# Nanobody design against TusB

Target, the TusB protein of Pseudomonadota: MLHTLSVSPWHADIAAMLRLMEHGDDLVLLSDGVTAAIADGRFLEILQSAPITLYVLQDDVDARGLAGQIADSVGRVSYTDFVRLTVKHAGQLAW

Starting nanobody (VHH): EVQLVESGGGLVQAGGSLRLFCAASGFTFSSAVMAWLRQAPGKRREWVADIGASLPPRYADSVKDRFTISRDNAKNTVSLQMNSLKPEDTAIYFCARGKPGTYYDSLYDESLYAYWGQGTQVTVSS

A model of the two together, with the target as the first chain:
């Protein structure tokens, strides 16, 4: 399953997201959702405990001036890389 | 400190096979994008293959269907299985990790790699 988060983690049901995540799932942070990947942030620790690979869309990070604040442990993807993730998974769940 | 150590190179006849290994330490390996590059005598280093944390591997056209990149997160290793080797595959093969903040489809440019191994020689005789 491919998960996407496009809103601030403060406005999202993180508990519901975690309950639906399974091993082998990917999570891509988009738009305001990229703020969940800020280094040493509360939400980053929570999301990194889940059985998923965490990605952030680089264009959305750059648009917010956050490039220096995103944790090195979070994968950076272009739009082309994001499309590759959508092809990898049979289904998608947006949050 | 980031360290990358390649092994498995050697001399092999054309049509033969080799498997290269790269041992990694000093960073969170499971989330990193790893790559193999090679440098033939008198040429610039060229991208051969890369593998992401969960993205499918990519290959240079010259090695596609002959080489297979894989990773073992439990052992912090990347490997390159090289089959049907040709004399033009003769090169020093380097394991590399992309710079922080570099996204996958930009990794063709060697300047976007921050950490390199010492390389392992592969020589394919005709």
């Amino acid at each position: 399953m491919l998960h996407t988060l496009s809103v601030s983690p403060w406005h999202a049901d993180i508990a519901a997201m975690l309950r639906l995540m399974e091993h082998g799932d990917d999570l891509v942070l988009l738009s305001d959702g990229v703020t969940a990947a800020i280094a040493d942030g509360r939400f980053l620790e929570i999301l990194q405990s889940a059985p998923i690979t965490l990605y952030v869309l680089q264009d959305d990070v750059d648009a917010r001036g956050l490039a220096g604040q995103i944790a090195d442990s979070v994968g950076r993807v272009s739009y082309t890389d994001f499309v590759r993730l959508t092809v990898k998974h049979a289904g998608q769940l947006a949050w | 400190e980031v360290q990358l150590v390649e092994s498995g190179g050697g001399l092999v006849q054309a049509g033969g096979s080799l498997r290269l290994f790269c041992a990694a330490s000093g960073f969170t390996f499971s989330s990193a994008v790893m790559a193999w590059l090679r440098q033939a005598p008198g040429k610039r280093r060229e991208w051969v293959a890369d593998i992401g944390a969960s993205l499918p591997p990519r290959y240079a056209d010259s090695v596609k269907d002959r080489f297979t990149i894989s990773r073992d997160n439990a052992k912090n290793t990347v490997s390159l299985q090289m089959n049907s080797l040709k004399p033009e595959d003769t090169a020093i093969y380097f394991c590399a990790r992309g710079k922080p903040g570099t996204y996958y489809d930009s990794l063709y440019d060697e300047s976007l790699y921050a950490y390199w191994g010492q390389g392992t020689q592969v020589t394919v005789s005709s």

## The site

The nanobody sat on a mixed surface of TusB, made of strand residues such as Asp26, Thr53, Tyr55, Arg76 and Val77, the helical residues Gln58, Asp81, Arg84, Leu85 and Lys88, and the loop residues Asp72, Ser73 and Ser78. In the starting design, CDR2 lay against TusB Tyr55 and Arg84, while CDR3 covered the stretch from TusB Arg76 to Asp81.

All structures and outcomes here were computed, not measured. Numbering is sequential along each chain and follows no antibody scheme. Target residues are marked as TusB, and all others are the nanobody's. Each variant was built on and compared with the template, the best design at that point, which at first was the starting nanobody.

## The edges of CDR3 and CDR1

In silico, the affinity of Gly101Arg + Thr102Asp declined relative to the template. Both original residues only grazed TusB Arg76, and the variant could not be placed reliably on the target. An arginine near TusB Arg76 may have been repelled, or the loop may have needed glycine's flexibility, but neither mutation was tried alone.

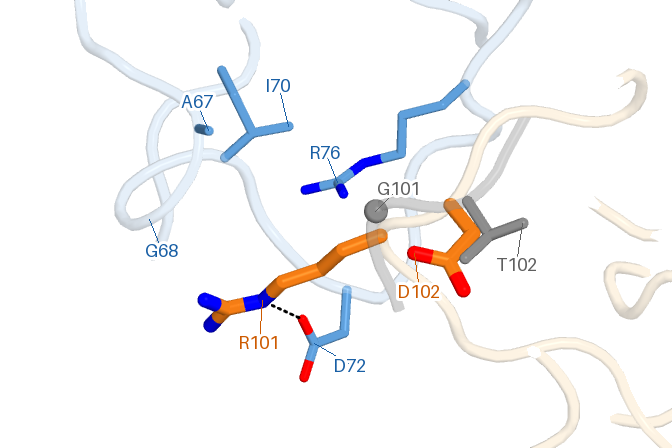
Gly101Arg + Thr102Asp near TusB Asp72 and Arg76, with old side chains in gray, new ones in orange and target residues in blue. Each close-up shows one of several predicted models, with close polar atoms joined by dashes; a bond that most other predictions lack is treated as absent in the text.

With Thr28Ser + Ser31Asn, the target was predicted to be held about equally tightly. In CDR1, position 28 had no lasting contact before or after, and Asn31 gave up only a faint touch on TusB Ser73. Exchanging small polar residues at the rim apparently cost little, and the template was kept.

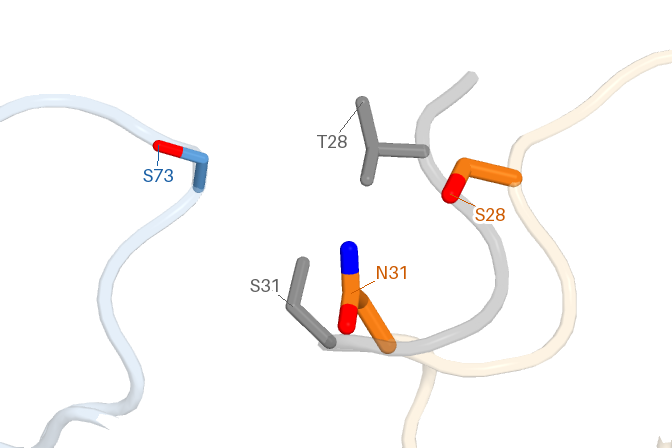
Thr28Ser + Ser31Asn, shown with TusB Ser73.

## The contact faces of CDR2 and CDR3

For binding to the target, Leu55Lys + Tyr103Leu was computed to be detrimental. Leu55 in CDR2 had rested against TusB Arg84 and Leu85, and Tyr103 in CDR3 had spread over TusB Gln58, Arg76, Val77 and Ser78. No dependable complex emerged for the variant. A lysine is a plausible mismatch beside an arginine and a leucine, although its effect could not be separated from that of replacing the ring.

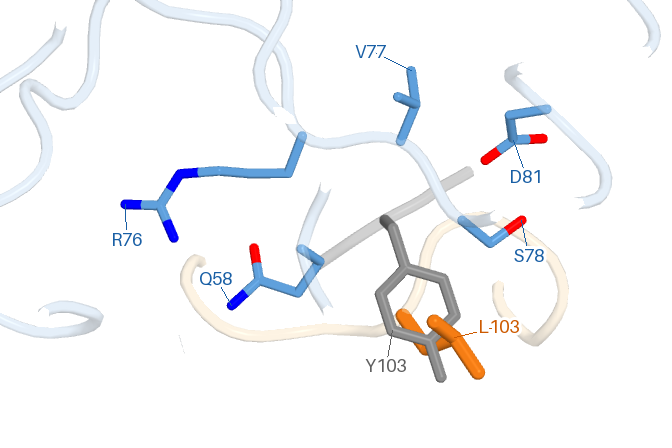
Tyr103Leu, overlaid on the template's pose, with TusB Gln58, Arg76, Val77 and Ser78.

If tested, Asp105Tyr would be expected to come out behind the template. Asp105 in CDR3 had made a hydrogen bond to TusB Ser78 while sitting close to the like charge of TusB Asp81. Tyrosine removed that charge, yet left the binding mode uncertain. The short hydrogen-bonding side chain was probably worth more than relief from the repulsion.

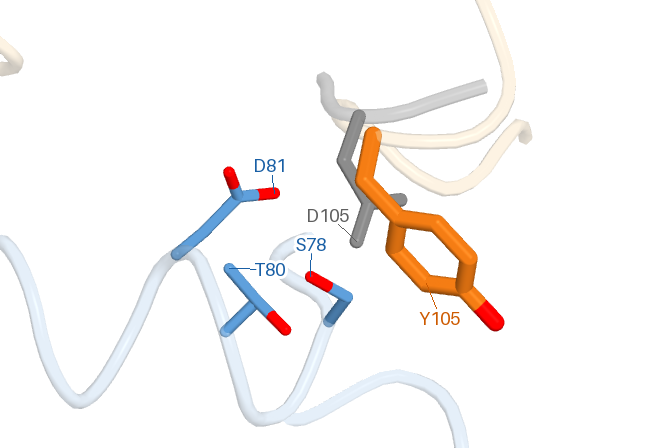
Asp105Tyr beside TusB Ser78, Thr80 and Asp81.

Predicted binding with Gly101Gln + Asp105Gln worsened. The template's light contact from Gly101 to TusB Arg76 and hydrogen bond from Asp105 to TusB Ser78 gave way to a poorly defined complex. Glutamine can form hydrogen bonds, but it reaches further than aspartate and restricts the backbone more than glycine, so either mutation could have been responsible.

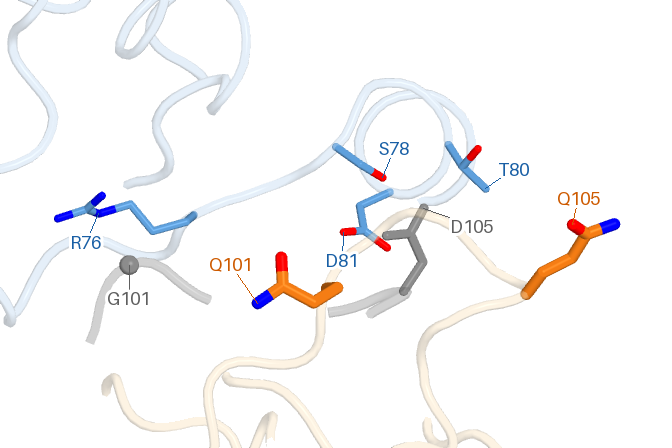
Gly101Gln + Asp105Gln, overlaid on the template's pose, with TusB Arg76, Ser78 and Asp81.

The computed affinity of Ser54Ile + Thr102Leu + Tyr104Phe fell below the template's. Ser54 in CDR2 had hydrogen-bonded to TusB Asp26 and Tyr55, lain against TusB Thr53, and made backbone hydrogen bonds to TusB Tyr55 and Lys88. Thr102 had brushed TusB Arg76, and Tyr104 had leaned on TusB Tyr55 and Asp81. Each mutation removed a hydroxyl, and the variant found no convincing position. The serine's polar network made it the likeliest loss, though this variant did not isolate it.

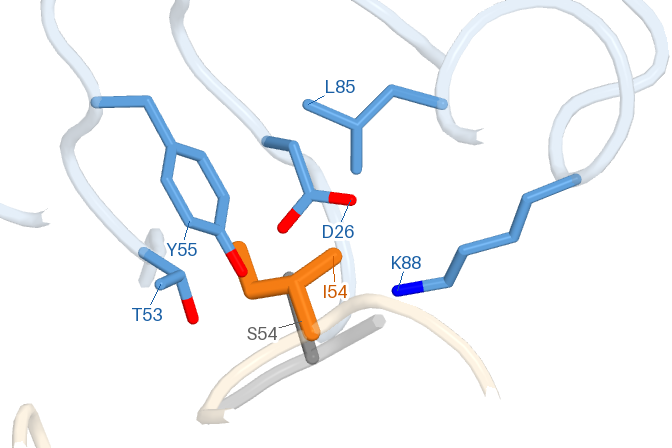
Ser54Ile, overlaid on the template's pose, among TusB Asp26, Thr53, Tyr55 and Lys88.

## The tip of CDR2

Were Pro56Tyr adopted, the target would be expected to be held more weakly. Pro56 had made a backbone hydrogen bond to TusB Arg84, and the tyrosine's contacts could not be assigned with confidence. Proline's rigid ring may have held the backbone in a shape suited to that bond.

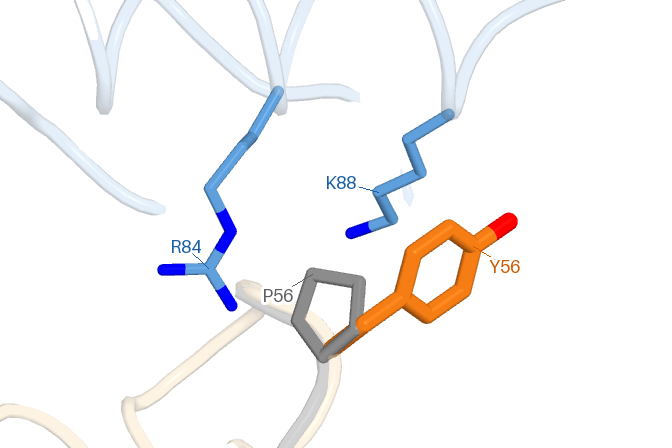
Pro56Tyr next to TusB Arg84 and Lys88.

Ser54Tyr was predicted to be detrimental to binding. The serine's bonds to TusB Asp26 and Tyr55 were replaced by no trustworthy arrangement. Tyrosine also has a hydroxyl, but carries it at the far end of a large ring, probably too far out for this closely surrounded position.

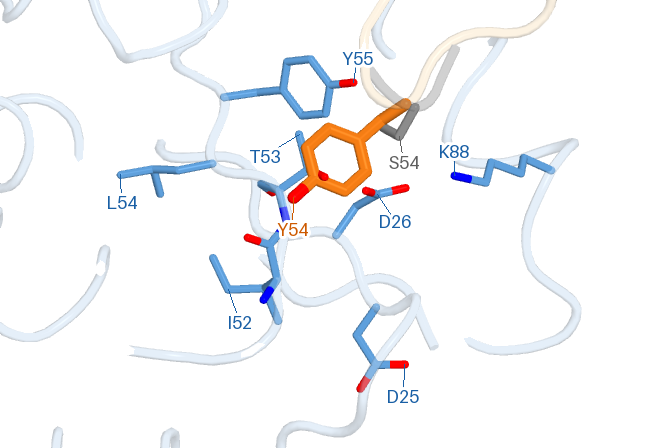
Ser54Tyr, overlaid on the template's pose, with TusB Asp26, Thr53, Tyr55 and Lys88.

In a test, Ser54Gly would be expected to trail the template. Glycine had no side chain to offer TusB Asp26 and Tyr55, and the complex was again ill-defined. Bulk could not explain this result. Taken with the isoleucine and tyrosine variants, it suggested that position 54 needed a hydroxyl close to the backbone.

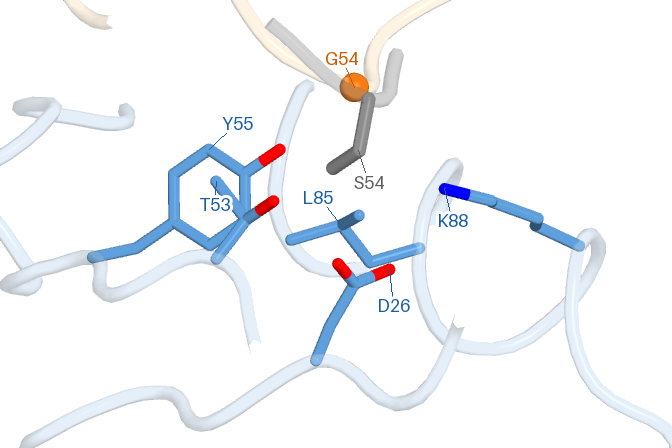
Ser54Gly among TusB Asp26, Thr53, Tyr55 and Lys88.

## Facing TusB Ser73 and Ser78

Modelled binding with Ser31Gly + Asp105Asn weakened. Ser31 had only skimmed TusB Ser73, whereas Asp105 had bonded to TusB Ser78, and the variant had no reliable placement. Asparagine is nearly aspartate's size, so the carboxylate itself may have mattered as the stronger hydrogen-bond acceptor. A looser CDR1 was also a possible cause.

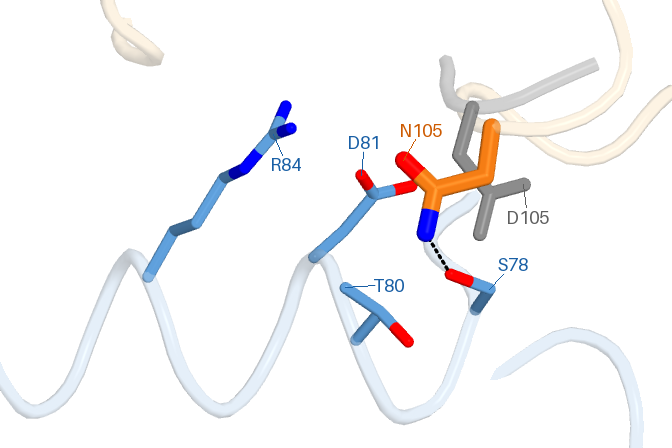
Asp105Asn with TusB Ser78, Thr80, Asp81 and Arg84.

In silico, the Ser31Thr variant's affinity was on par with the template. Threonine touched TusB Ser73 as lightly as serine had, so the extra methyl group seemed to find room but no useful partner. The starting design remained the template.

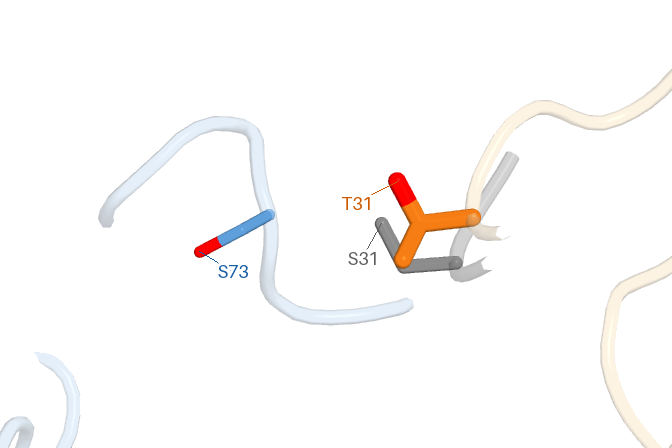
Ser31Thr beside TusB Ser73.

## Over the target's strands

With Gly52Leu + Tyr103Ser, the target was predicted to be held more tightly. Gly52 in CDR2 had made no persistent contact, while Leu52 lightly touched TusB Tyr55, Arg76, Val77 and Asp81. In CDR3, the tyrosine's broad contact with TusB Gln58, Arg76, Val77 and Ser78 shrank to a graze of TusB Ser78.

Other contacts shifted too. Thr28 settled against TusB Ser73, Ser31 hydrogen-bonded to the backbone of TusB Asp72, and Ala53 met TusB Tyr55. Pro100 lost its packing with TusB Asp72, as did Tyr104 with TusB Tyr55. Adding bulk to one loop while removing it from the other may have let the nanobody reseat itself. Neither mutation could be credited alone, and both entered the template.

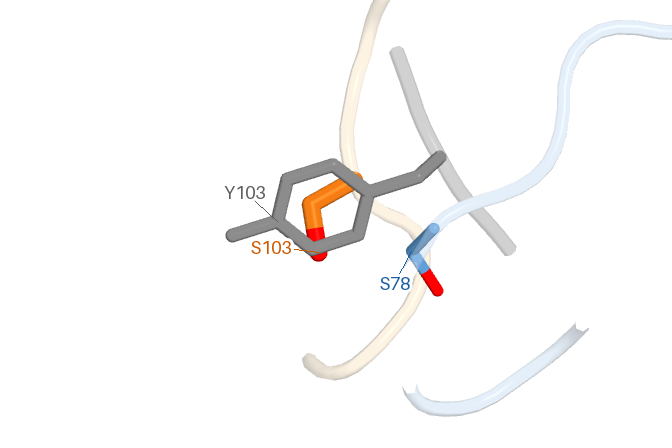
Tyr103Ser with TusB Ser78, the earlier binder overlaid on the variant's pose.

For binding to the target, Ser31Lys + Ala53Leu + Tyr108Lys was computed to be beneficial. Leu53 covered TusB Thr53 as well as the TusB Tyr55 that alanine had reached. Lys31 still lay against TusB Ser73, but lacked the serine's bond to TusB Asp72 and contact with TusB Val74. Position 108 in CDR3 had no steady partner on the target in either form.

Elsewhere, Pro56 gained packing and Pro57 a backbone hydrogen bond with TusB Arg84, and Tyr104 paired backbone to backbone with TusB Arg76. Thr28 lost its packing with TusB Ser73, as did Leu55 and Arg58 with TusB Arg84. Wider nonpolar coverage of the strand by Leu53 was a plausible explanation, but was not tested separately. All three mutations were carried forward.

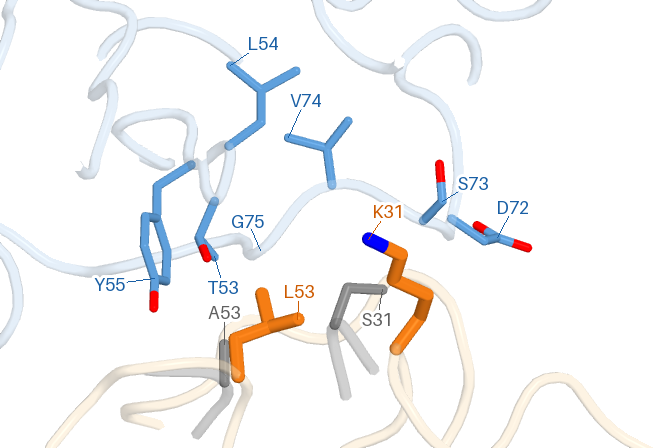
Ser31Lys + Ala53Leu with TusB Thr53, Tyr55, Asp72, Ser73 and Val74.

## The far end of CDR3

If tested, Ser111Glu + Leu112Gly would be expected to come out ahead of the template. Neither position made a lasting contact with TusB before or after, so the contacts did not explain the gain. An indirect effect on the shape of CDR3 was possible. The pair joined the template.

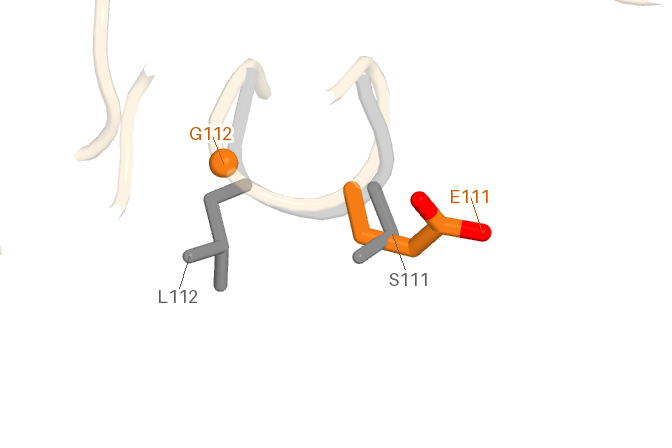
Ser111Glu + Leu112Gly, with no target residue near enough to draw.

## CDR2 and CDR3 around TusB Tyr55 and Gln58

Predicted binding with Ser54Gly + Ser103Tyr worsened greatly. In this template, Ser54 hydrogen-bonded to TusB Lys88 as well as TusB Asp26 and Tyr55, and Ser103 rested on TusB Gln58. The variant could not be positioned with confidence. The drop agreed with the earlier result for Ser54Gly alone, though the restored tyrosine may also have fitted poorly in the shifted interface.

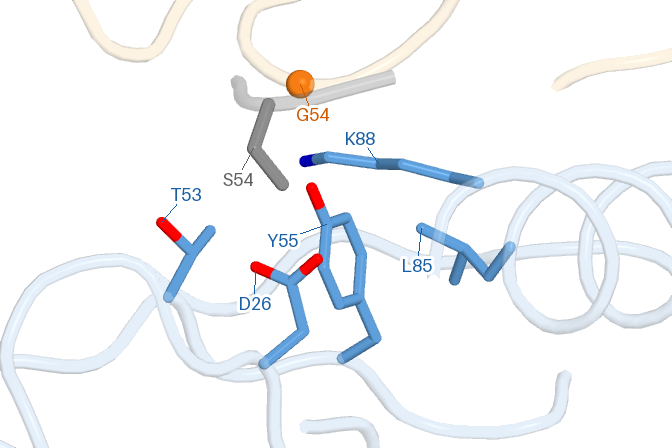
Ser54Gly with TusB Asp26, Thr53, Tyr55, Leu85 and Lys88.

In silico, the affinity of Leu52Gly + Ser54Gly fell far below the template's. The mutations removed the leucine that skimmed TusB Tyr55, Gly75 and Val77 along with the serine's hydroxyl, and no clear binding mode remained. Both steep declines shared Ser54Gly, pointing to that hydroxyl, although two nearby glycines may also have loosened CDR2. Neither variant replaced the template.

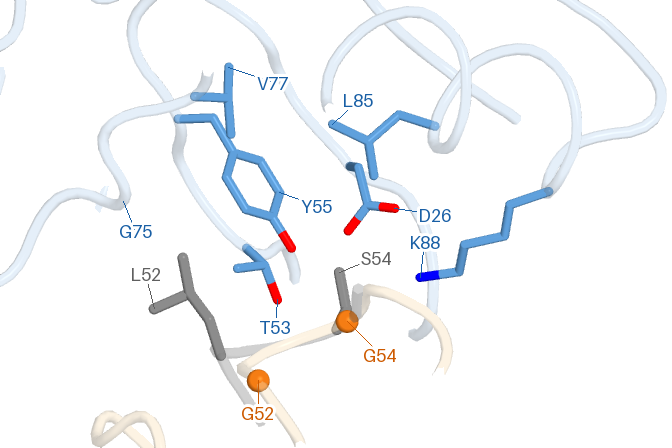
Leu52Gly + Ser54Gly with TusB Asp26, Tyr55, Gly75, Val77 and Lys88.

## CDR3 away from the target

With Leu107Phe, the target was predicted to be gripped more tightly. Neither side chain made a sustained contact with TusB. Elsewhere, Arg58 regained its packing against TusB Arg84, and Gly101 lost a backbone hydrogen bond to TusB Asp72. That exchange gave no clear reason for the gain, though the ring might have supported the loop from within. The mutation was kept.

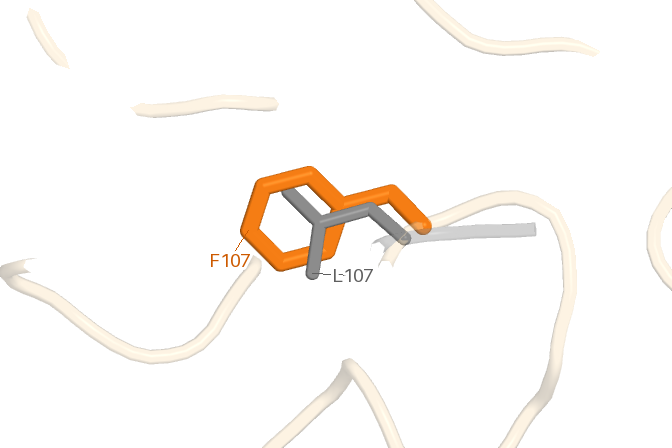
Leu107Phe, with no target residue close enough to show.

## The whole interface

The best design overall was the Leu107Phe variant: EVQLVESGGGLVQAGGSLRLFCAASGFTFSKAVMAWLRQAPGKRREWVADILLSLPPRYADSVKDRFTISRDNAKNTVSLQMNSLKPEDTAIYFCARGKPGTSYDSFKDEEGYAYWGQGTQVTVSS

It carried Ser31Lys + Gly52Leu + Ala53Leu + Tyr103Ser + Leu107Phe + Tyr108Lys + Ser111Glu + Leu112Gly. Its predicted binding was far better than that of the starting nanobody, and its interface was modelled with moderate confidence.

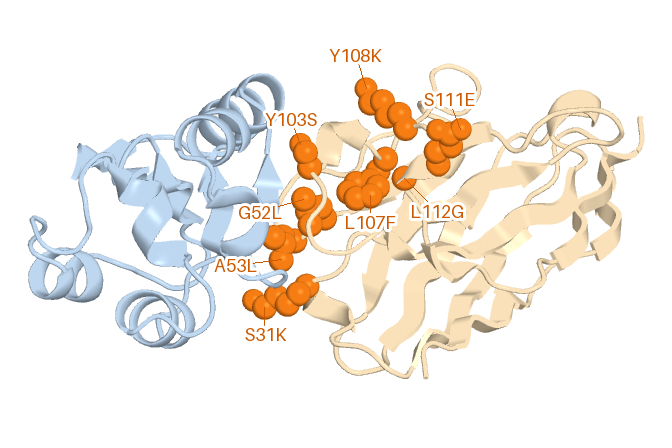
The final complex, with TusB in pale blue, the nanobody in pale orange and side chains that differ from the start as orange spheres.

The predictions favored a binder anchored through CDR2. They preferred serine at 54, whose short hydroxyl side chain reached TusB Asp26, Tyr55 and Lys88. Leucines flanked it, with Leu53 on TusB Thr53 and Tyr55, and Leu55 on TusB Tyr55, Asp81 and Leu85. Pro56 and Pro57 supplied backbone hydrogen bonds to TusB Arg84.

In CDR3, they favored keeping Gly101 and Tyr104, with their backbone bonds to TusB Arg76, and Asp105, with its bond to TusB Ser78. Leucine at 52 and a small serine at 103 were favored as a pair. Position 31 at the rim accepted several polar side chains, and gains also came from CDR3 positions outside the interface.

The predictions argued against enlarging or removing the side chain at 54, putting tyrosine at 56, and replacing Asp105, even though it sat near a like charge. On the weaker evidence of combined mutations, they also disfavored lysine at 55 and long side chains at 101.